Designing an antibody against a bacterial DPH-type MB domain

A phenylalanine, the only aromatic residue in a site rich in glutamates, lies on a strand of this bacterial DPH-type MB domain-containing protein. The binder is an antibody Fv, and residues are numbered sequentially along each chain. All structures are computed, and the effect of each change is inferred from those models rather than measured.

Target sequence: MNIVYDSDLSDELKPSVEEVIKESITEPCSCGCDEIYVSIQDGNKIDVKCYDCGTSYFELEVEIEEEEIAT

Starting heavy and light chains: VH: EVQLQESGPGLVQPSQSLSITCTVSGFSLTKNNVHWVRQSPGKGLEWLGVIFSVGLRTYNAAFISRLSISKDNSKSQVFFKMNSLQTNDTAIYFCVRSEKGERELDYWGQGTLVTVSA VL: DVLMTQTPLSLPVSLGDQASISCRSSQTLRDSNGNYLLEWYLQKPGQSPKLLIYKASNRFSGVPDRFSGSGSGTDFTLKISRVEAADLGVYYCFQSLKLPPTFGGGTKLEIK

Modelled complex:
């Protein structure tokens, strides 16, 4: 499984997002593709979808506290 | 010993918001995921959403517009909020654990009955 | 959403009988590791569901060996070799492979 991140997704979020994806997506898309595209909208909504057909697996919501942002 | 316990309002009027607190013991919220499931006569058991150990959340698409899950790791508490309740939201609401990296819902709270009635 | 269909809806038995409950999914439940992500739960009257079987065939801690799960792909079975009074209640299957994870409609095990 390969994960492609949109340029807007911060490097700080990538490890947490990757962990959730590997835990939650353990098969290829029904179209046969095993590549996943990850994008962020409105700074807090992460869309996880098939790279080829664009079918969404799920949307993640970011819980951001000020102290977590600072670190 | 793993325990989860829900605390909620019991009775809610239509269009109001529901807030339930899940207090956990015997495990850390930084190493475990907490799910919300409800049980109603009309729809049986329904999975509503999860907050992952890392703090990211995802919701059942049917509820995503009105559901919010959050947590406080240091207090061992998970918070469930659902807006715009209607009578068909009457159900027993459960918080439920899965271990990080695992999918089975292994320990359930006792459930809290929420009745939505004018 | 993956549809989970349980049969029968109600299963009347005598104590000591063997019981067999079927669960079918609208899609395969096999993950990339070869596991079938299907669980079985028992809900006794007035209680929350309790996990019995995970990954189709593994008994959860404290579950007696008279409970066994089997199946593959889309077709799964829970068997109880000698039904006891403590086994009465509603059995649910559950798939955890696809989001949202979904439950079957339940099978009520009851005394005839």
């Amino acid at each position: 499984m390969n994960i492609v991140y949109d340029s807007d997704l911060s490097d700080e979020l990538k490890p947490s997002v990757e962990e959730v994806i590997k835990e939650s997506i353990t098969e290829p898309c029904s179209c046969g593709c095993d590549e996943i595209y990850v994008s962020i909208q409105d700074g807090n909504k992460i869309d996880v979808k098939c790279y080829d057909c664009g079918t969404s697996y799920f949307e993640l919501e970011v819980e951001i506290e000020e102290e977590e942002i600072a670190t | 010993e793993v325990q989860l316990q829900e605390s909620g309002p019991g009775l809610v009027q239509p269009s109001q918001s529901l807030s339930i607190t899940c207090t956990v013991s015997g495990f850390s919220l930084t190493k475990n995921n907490v799910h919300w499931v409800r049980q109603s006569p009309g729809k049986g058991l329904e999975w509503l959403g999860v907050i992952f150990s890392v703090g990211l959340r995802t919701y059942n698409a049917a509820f995503i517009s009105r559901l919010s899950i959050s947590k406080d790791n240091s207090k061992s508490q998970v918070f469930f909020k659902m807006n715009s309740l209607q009578t068909n939201d009457t159900a027993i609401y459960f918080c439920v654990r899965s271990e990080k990296g695992e999918r089975e819902l292994d320990y359930w709270g006792q459930g809290t009955l929420v009745t939505v009635s004018a | 959403d993956v549809l989970m269909t349980q049969t029968p809806l109600s299963l009347p038995v005598s104590l000591g009988d063997q019981a067999s409950i079927s669960c079918r999914s609208s899609q395969t439940l096999r993950d990339s590791n070869g596991n079938y992500l299907l669980e079985w739960y028992l809900q006794k009257p007035g209680q929350s569901p309790k996990l019995l079987i995970y990954k189709a065939s593994n008994r959860f801690s404290g579950v007696p060996d008279r409970f066994s799960g089997s199946g593959s792909g889309t077709d799964f079975t829970l068997k109880i070799s000698r039904v006891e009074a403590a086994d009465l209640g509603v059995y649910y299957c559950f798939q955890s492979l696809k989001l949202p994870p979904t439950f079957g409609g339940g099978t009520k095990l009851e005394i005839k």

At the start, the heavy chain meets the target's helix (S16 to S24) and strand (around E61), while the light chain meets the target's loop at T26 and E27, along with F58. Each mutant is built on and compared with the reference, the best design so far.

1. Compared with the reference, is predicted binding improved by combining heavy R57T with light S32F, L37A and L97T? No, it declines. Heavy T57 keeps the backbone hydrogen bond to target E61 but loses the arginine's salt bridges to E61 and E63. Light F32 spreads over the target loop but gives up a hydrogen bond to T26, light A37 falls out of contact, and light T97 only grazes E27. No single change can be blamed, and the starting design stays.

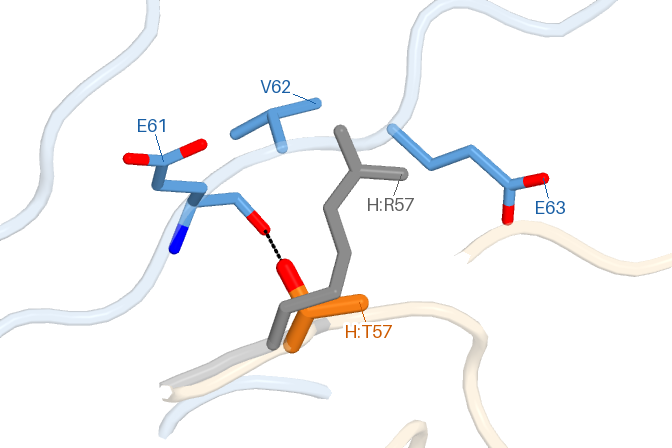
Heavy R57T beside target E61, V62 and E63, with the old side chain in gray, the new one in orange and target residues in blue. These views use one predicted model apiece and draw its polar contacts as dashes; some don't hold up in repeat predictions, and the text doesn't count them.

2. Does light L99F improve predicted binding, or is it a liability? It improves it. The leucine rests against target F58, whereas the phenylalanine reaches both F58 and S24. The larger ring probably fills the space between strand and helix more fully. This mutant becomes the reference.

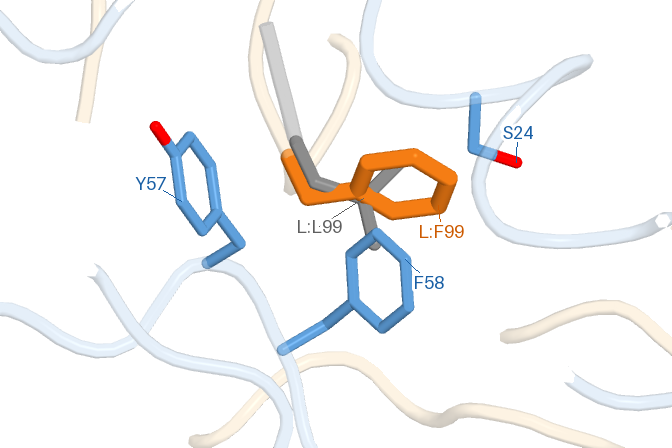
Light L99F with target S24, Y57 and F58.

3. By the computed estimate, does heavy Y59R strengthen, weaken or preserve binding? It preserves it. The tyrosine lies against target E61 and hydrogen-bonds to it, and the arginine forms a salt bridge instead. Either seems to satisfy the carboxylate, and the reference keeps Y59.

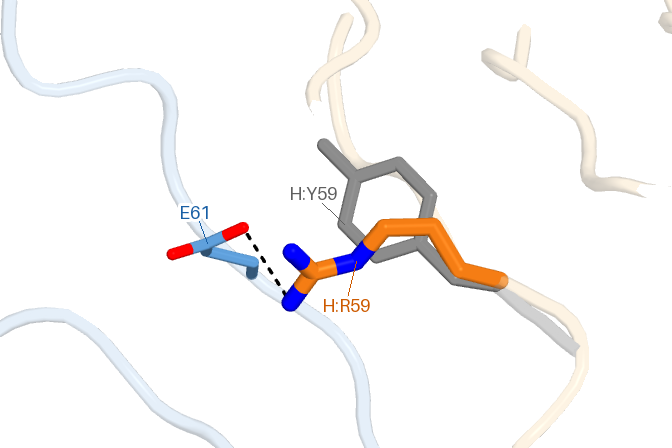
Heavy Y59R with target E61.

4. Is the heavy Y59P mutant predicted to bind better than the reference? No, it does worse. Proline still touches target E61 but cannot donate a hydrogen bond as tyrosine and arginine can. That loss, or proline's constraint on the backbone, may outweigh the new packing nearby against target F58, E59 and L60.

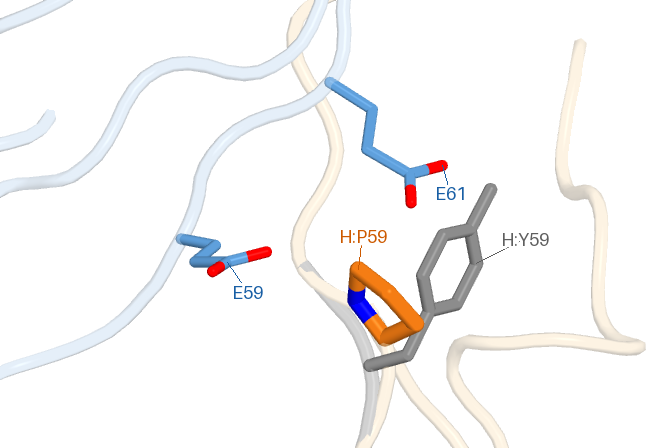
Heavy Y59P with target E59 and E61.

5. Is heavy N33G an asset or a liability for predicted binding? It is a liability. The asparagine hydrogen-bonds to target E23 on the helix, while glycine makes no lasting contact. Removing the side chain probably leaves this glutamate less well accommodated.

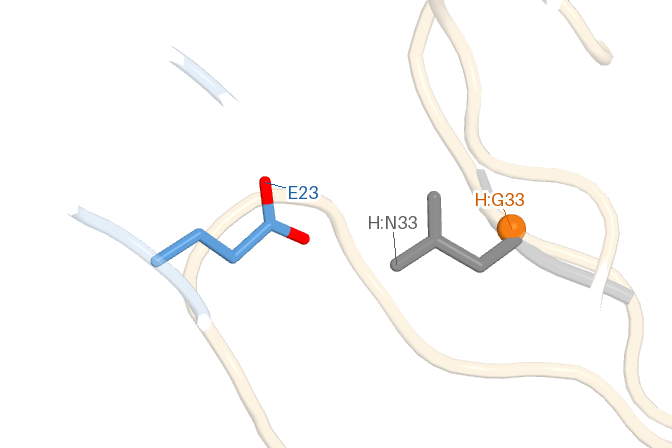
Heavy N33G with target E23.

6. Should light D31Y be expected to strengthen, weaken or preserve binding? It weakens it greatly, by this estimate. The aspartate only brushes target T26, and the tyrosine only brushes T26 and E27. Around it, however, light S32 and heavy R103 lose hydrogen bonds to T26, and light L97 leaves E27. The change appears to unsettle its neighbors' hold on the target loop.

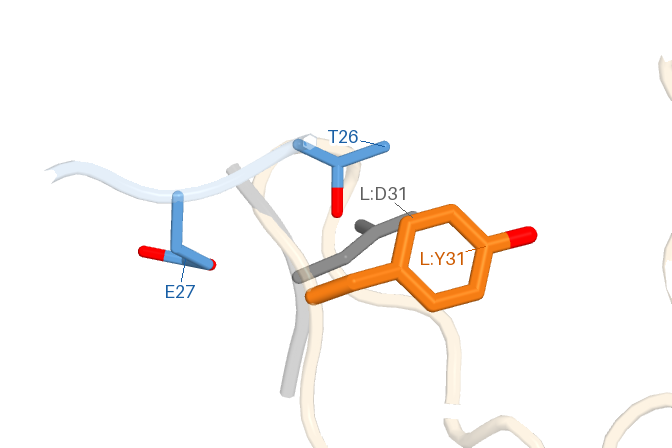
Light D31Y with target T26 and E27.

7. Does light S32N improve on the reference's predicted binding? No, the two are on a par. Asparagine keeps serine's hydrogen bonds to the backbone of target T26 and adds some packing there, to no evident benefit. The reference keeps S32.

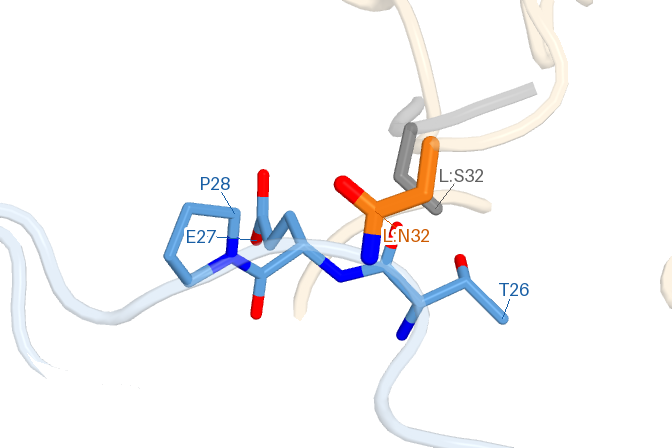
Light S32N with target T26, E27 and P28.

8. Does light L97G help predicted binding, or hurt it? It hurts. The leucine lies against target E27, while glycine merely skims S24 and T26. Light F99 also loses its contact with target S24, and heavy R103 its hydrogen bond to T26, suggesting that the leucine helps seat the surrounding residues.

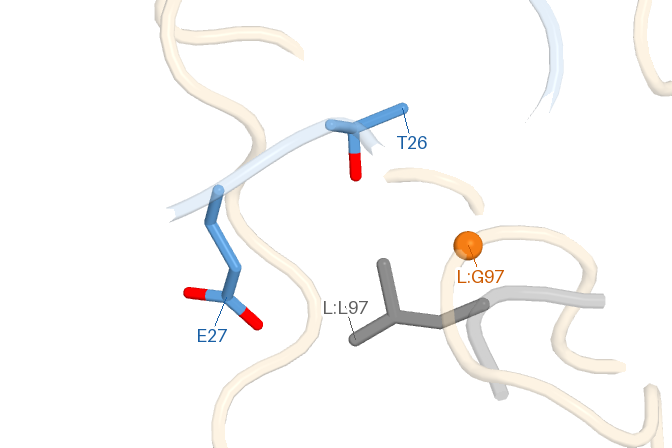
Light L97G with target T26 and E27.

9. What is the best estimate for light D31H: stronger, weaker or unchanged binding? Much weaker, by this estimate. The aspartate's faint touch on target T26 has no interpretable replacement, because the mutant cannot be placed reliably on the target. As with tyrosine, a ring may fit poorly here.

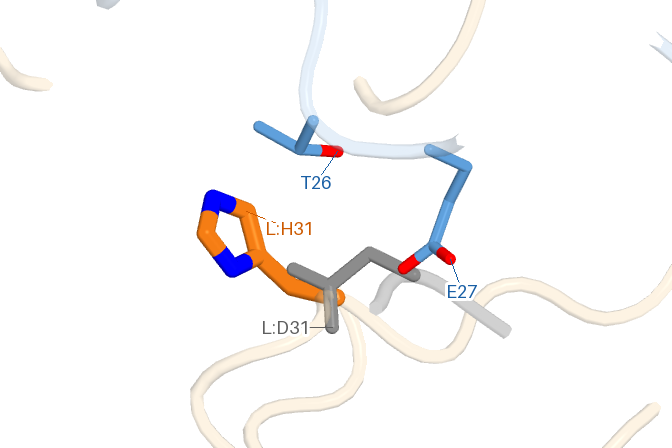
Light D31H with target T26 and E27.

10. Set against the reference, does heavy F52L improve predicted binding? No, it falls sharply. The phenylalanine covers target V20 and E23 on the helix, and with leucine the model finds no trustworthy arrangement of the complex. A broad, flat ring may be needed, since a smaller hydrophobic side chain does not stand in for it.

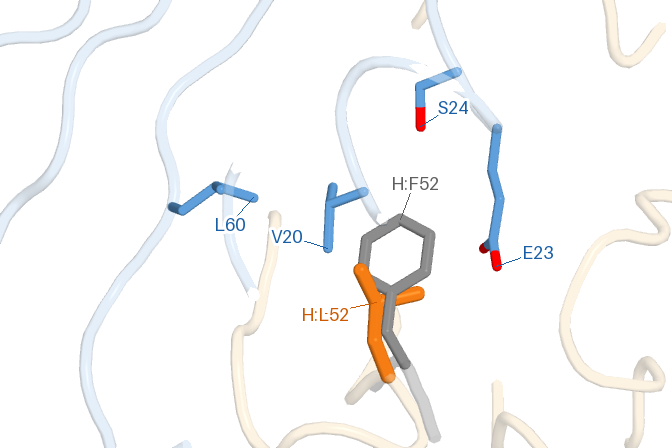
Heavy F52L with target V20, E23, S24 and L60.

11. Is light L97T on its own a predicted gain or a liability? It is a severe liability. Threonine hardly reaches target E27, and light F99 again loses S24. Both replacements point to a need for leucine's nonpolar reach, though the contacts do not explain why threonine fares worse than glycine.

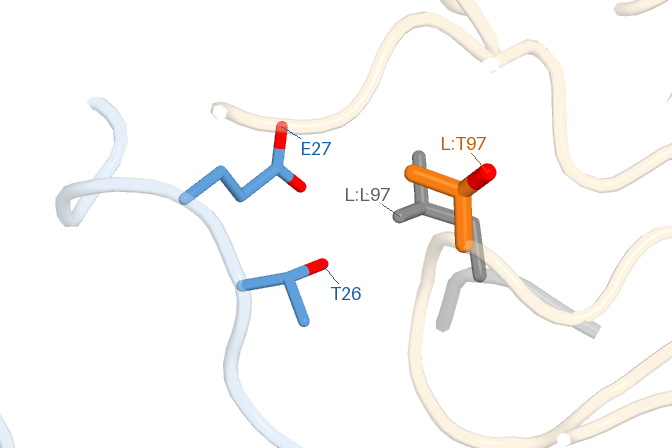
Light L97T with target T26 and E27.

12. Would light D31N strengthen, weaken or preserve modelled binding? It weakens it, though less than the rings do. Asparagine grazes target T26 just as aspartate does, and heavy R103 loses its hydrogen bond to T26. Since even this similar shape falls short, aspartate's charge may help organize the binder's loops, a role its direct contacts do not reveal.

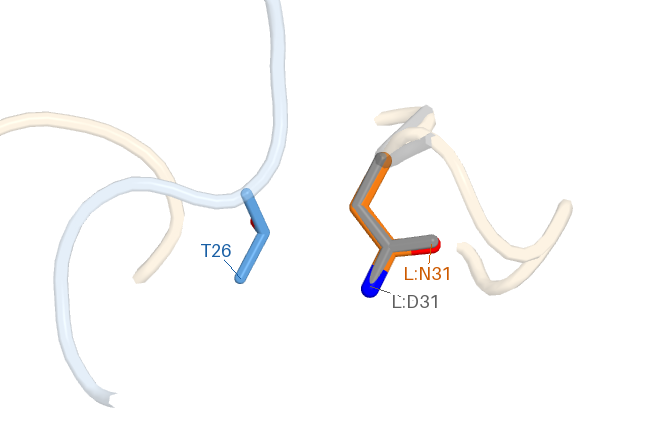
Light D31N with target T26.

13. Does the heavy R103I mutant have better predicted binding than the reference? No, it is about level. The arginine lies against target S24 and hydrogen-bonds to T26 and to the backbone of E23 and S24, whereas isoleucine makes only glancing contact. These bonds appear dispensable, so losing the one to T26 is unlikely to explain the earlier declines by itself. The reference keeps R103.

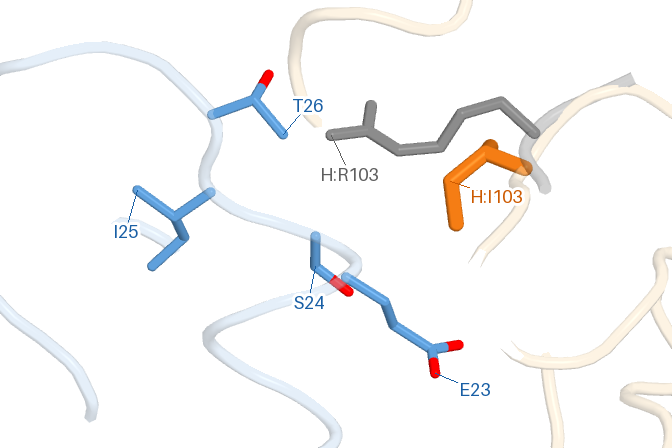
Heavy R103I with target E23, S24, I25 and T26.

14. Does heavy L56K benefit predicted binding, or is it a liability? It is a major liability. The leucine nestles among target S16, V17, V20 and V62, and the lysine mutant yields no dependable model of the complex. Although the target is acidic overall, this patch is largely nonpolar, and burying a charge there is probably costly.

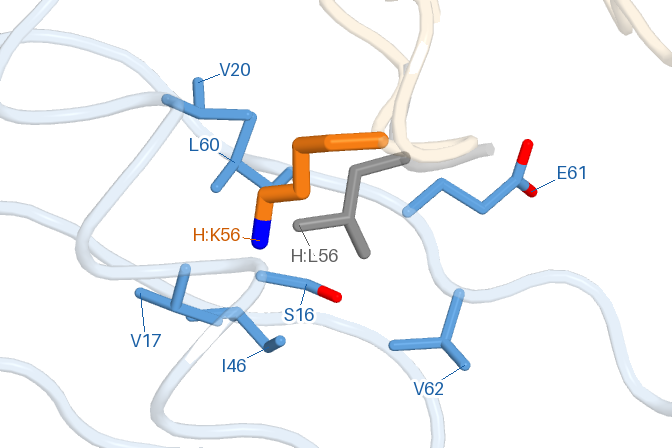
Heavy L56K laid onto the earlier design's pose, with target S16, V17, V20, L60 and V62.

15. Is heavy E102L estimated to strengthen, weaken or preserve binding? It strengthens it. The glutamate sits at the fringe of target E23, while the leucine settles against S24. Relief of charge repulsion, with some added packing, plausibly outweighs the loss of heavy N33's hydrogen bond to E23 and heavy K100's salt bridge to E19. This mutant becomes the reference.

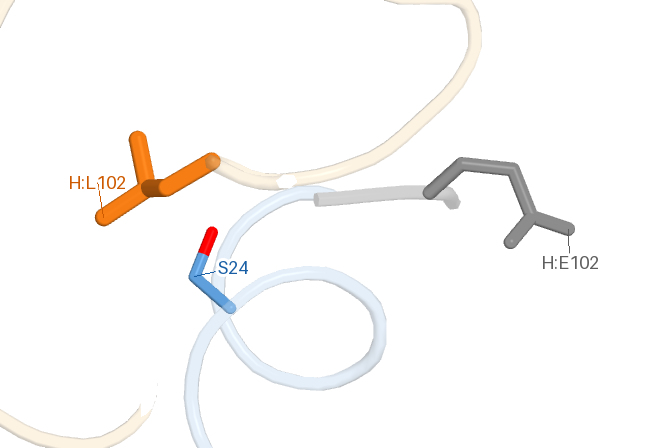
Heavy E102L with target S24, the old binder laid onto the new pose.

16. Compared with the reference, does heavy T58I improve predicted binding? No, it stays much the same. Threonine's hydrogen bond to the backbone of target E59 gives way to nonpolar contact with F58 and L60, apparently an even trade. The reference keeps T58.

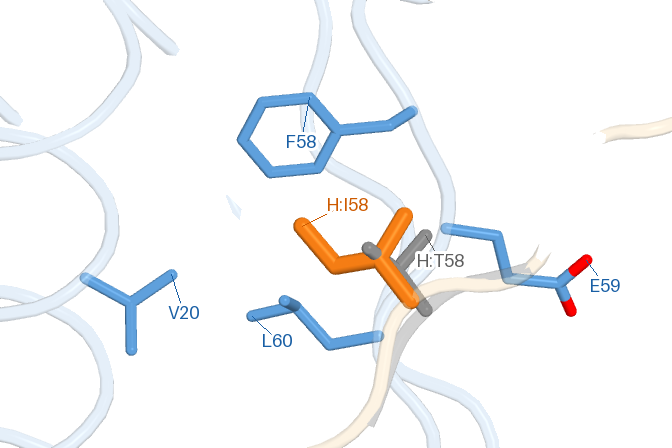
Heavy T58I with target V20, F58, E59 and L60.

17. Do heavy N33H and light S32N, K98R and P101Y together improve predicted binding, or are they a liability? They improve it. Heavy H33 presses against target E23 and restores the hydrogen bond there, and heavy K100 regains its salt bridge to E19. Light N32 adds packing against T26, light R98 keeps the salt bridge to E27 with less packing, and light 101 remains out of steady contact. The histidine is a plausible contributor, but it is not tested alone. The combination becomes the reference.

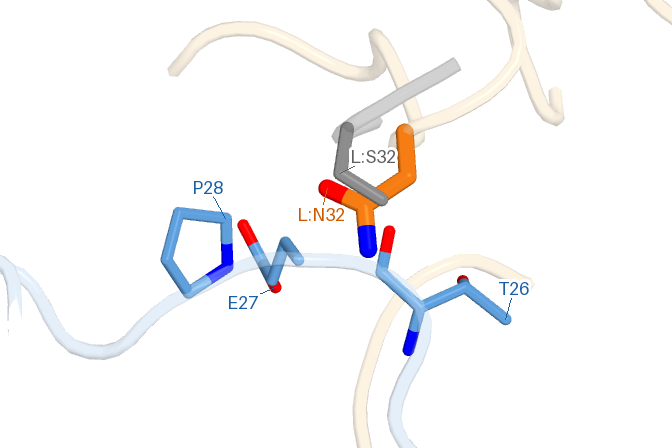
Light S32N with target T26, E27 and P28.

18. Does the reversal light N32S strengthen, weaken or preserve computed binding? It preserves it. Serine gives up the packing against target T26 but keeps the hydrogen bonds to its backbone. The preceding gain therefore probably comes from among the other three changes. The reference keeps N32.

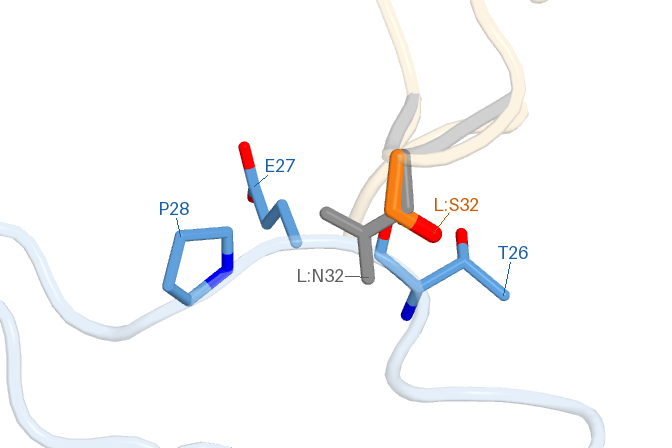
Light N32S with target T26, E27 and P28.

The best design is mutant 17, carrying heavy N33H and E102L with light S32N, K98R, L99F and P101Y. It is predicted to bind far better than the starting design, and its interface is modelled with confidence.

Final heavy and light chains: VH: EVQLQESGPGLVQPSQSLSITCTVSGFSLTKNHVHWVRQSPGKGLEWLGVIFSVGLRTYNAAFISRLSISKDNSKSQVFFKMNSLQTNDTAIYFCVRSEKGLRELDYWGQGTLVTVSA VL: DVLMTQTPLSLPVSLGDQASISCRSSQTLRDNNGNYLLEWYLQKPGQSPKLLIYKASNRFSGVPDRFSGSGSGTDFTLKISRVEAADLGVYYCFQSLRFPYTFGGGTKLEIK

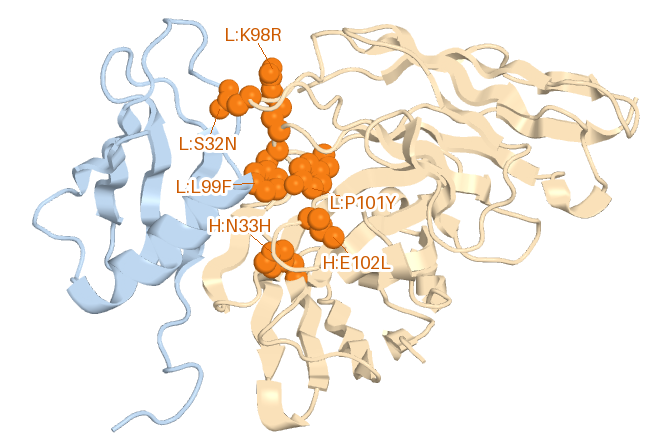
The final complex, with the target in pale blue, the binder in pale orange and side chains that differ from the start as orange spheres.

Against this target, the predictions favor a nonpolar core with polar partners for the surrounding glutamates. Heavy F52 and L56 cover the patch around target V17, V20 and V62, light F99 spans target S24 and F58, and light L97 supports the contact at E27. Target E23 suits a hydrogen-bonding side chain at heavy 33 and an uncharged leucine nearby at heavy 102. Target E61 accepts tyrosine or arginine at heavy 59. Heavy R57, heavy K100 and light R98 supply salt bridges, though their individual worth is untested. Light 31 favors aspartate despite its slight contact, while light 32 and heavy 58 and 103 allow some latitude.

The predictions argue against a charge at heavy 56, a smaller side chain at heavy 52 or light 97, glycine at heavy 33, proline at heavy 59, and replacing light D31, especially with a ring.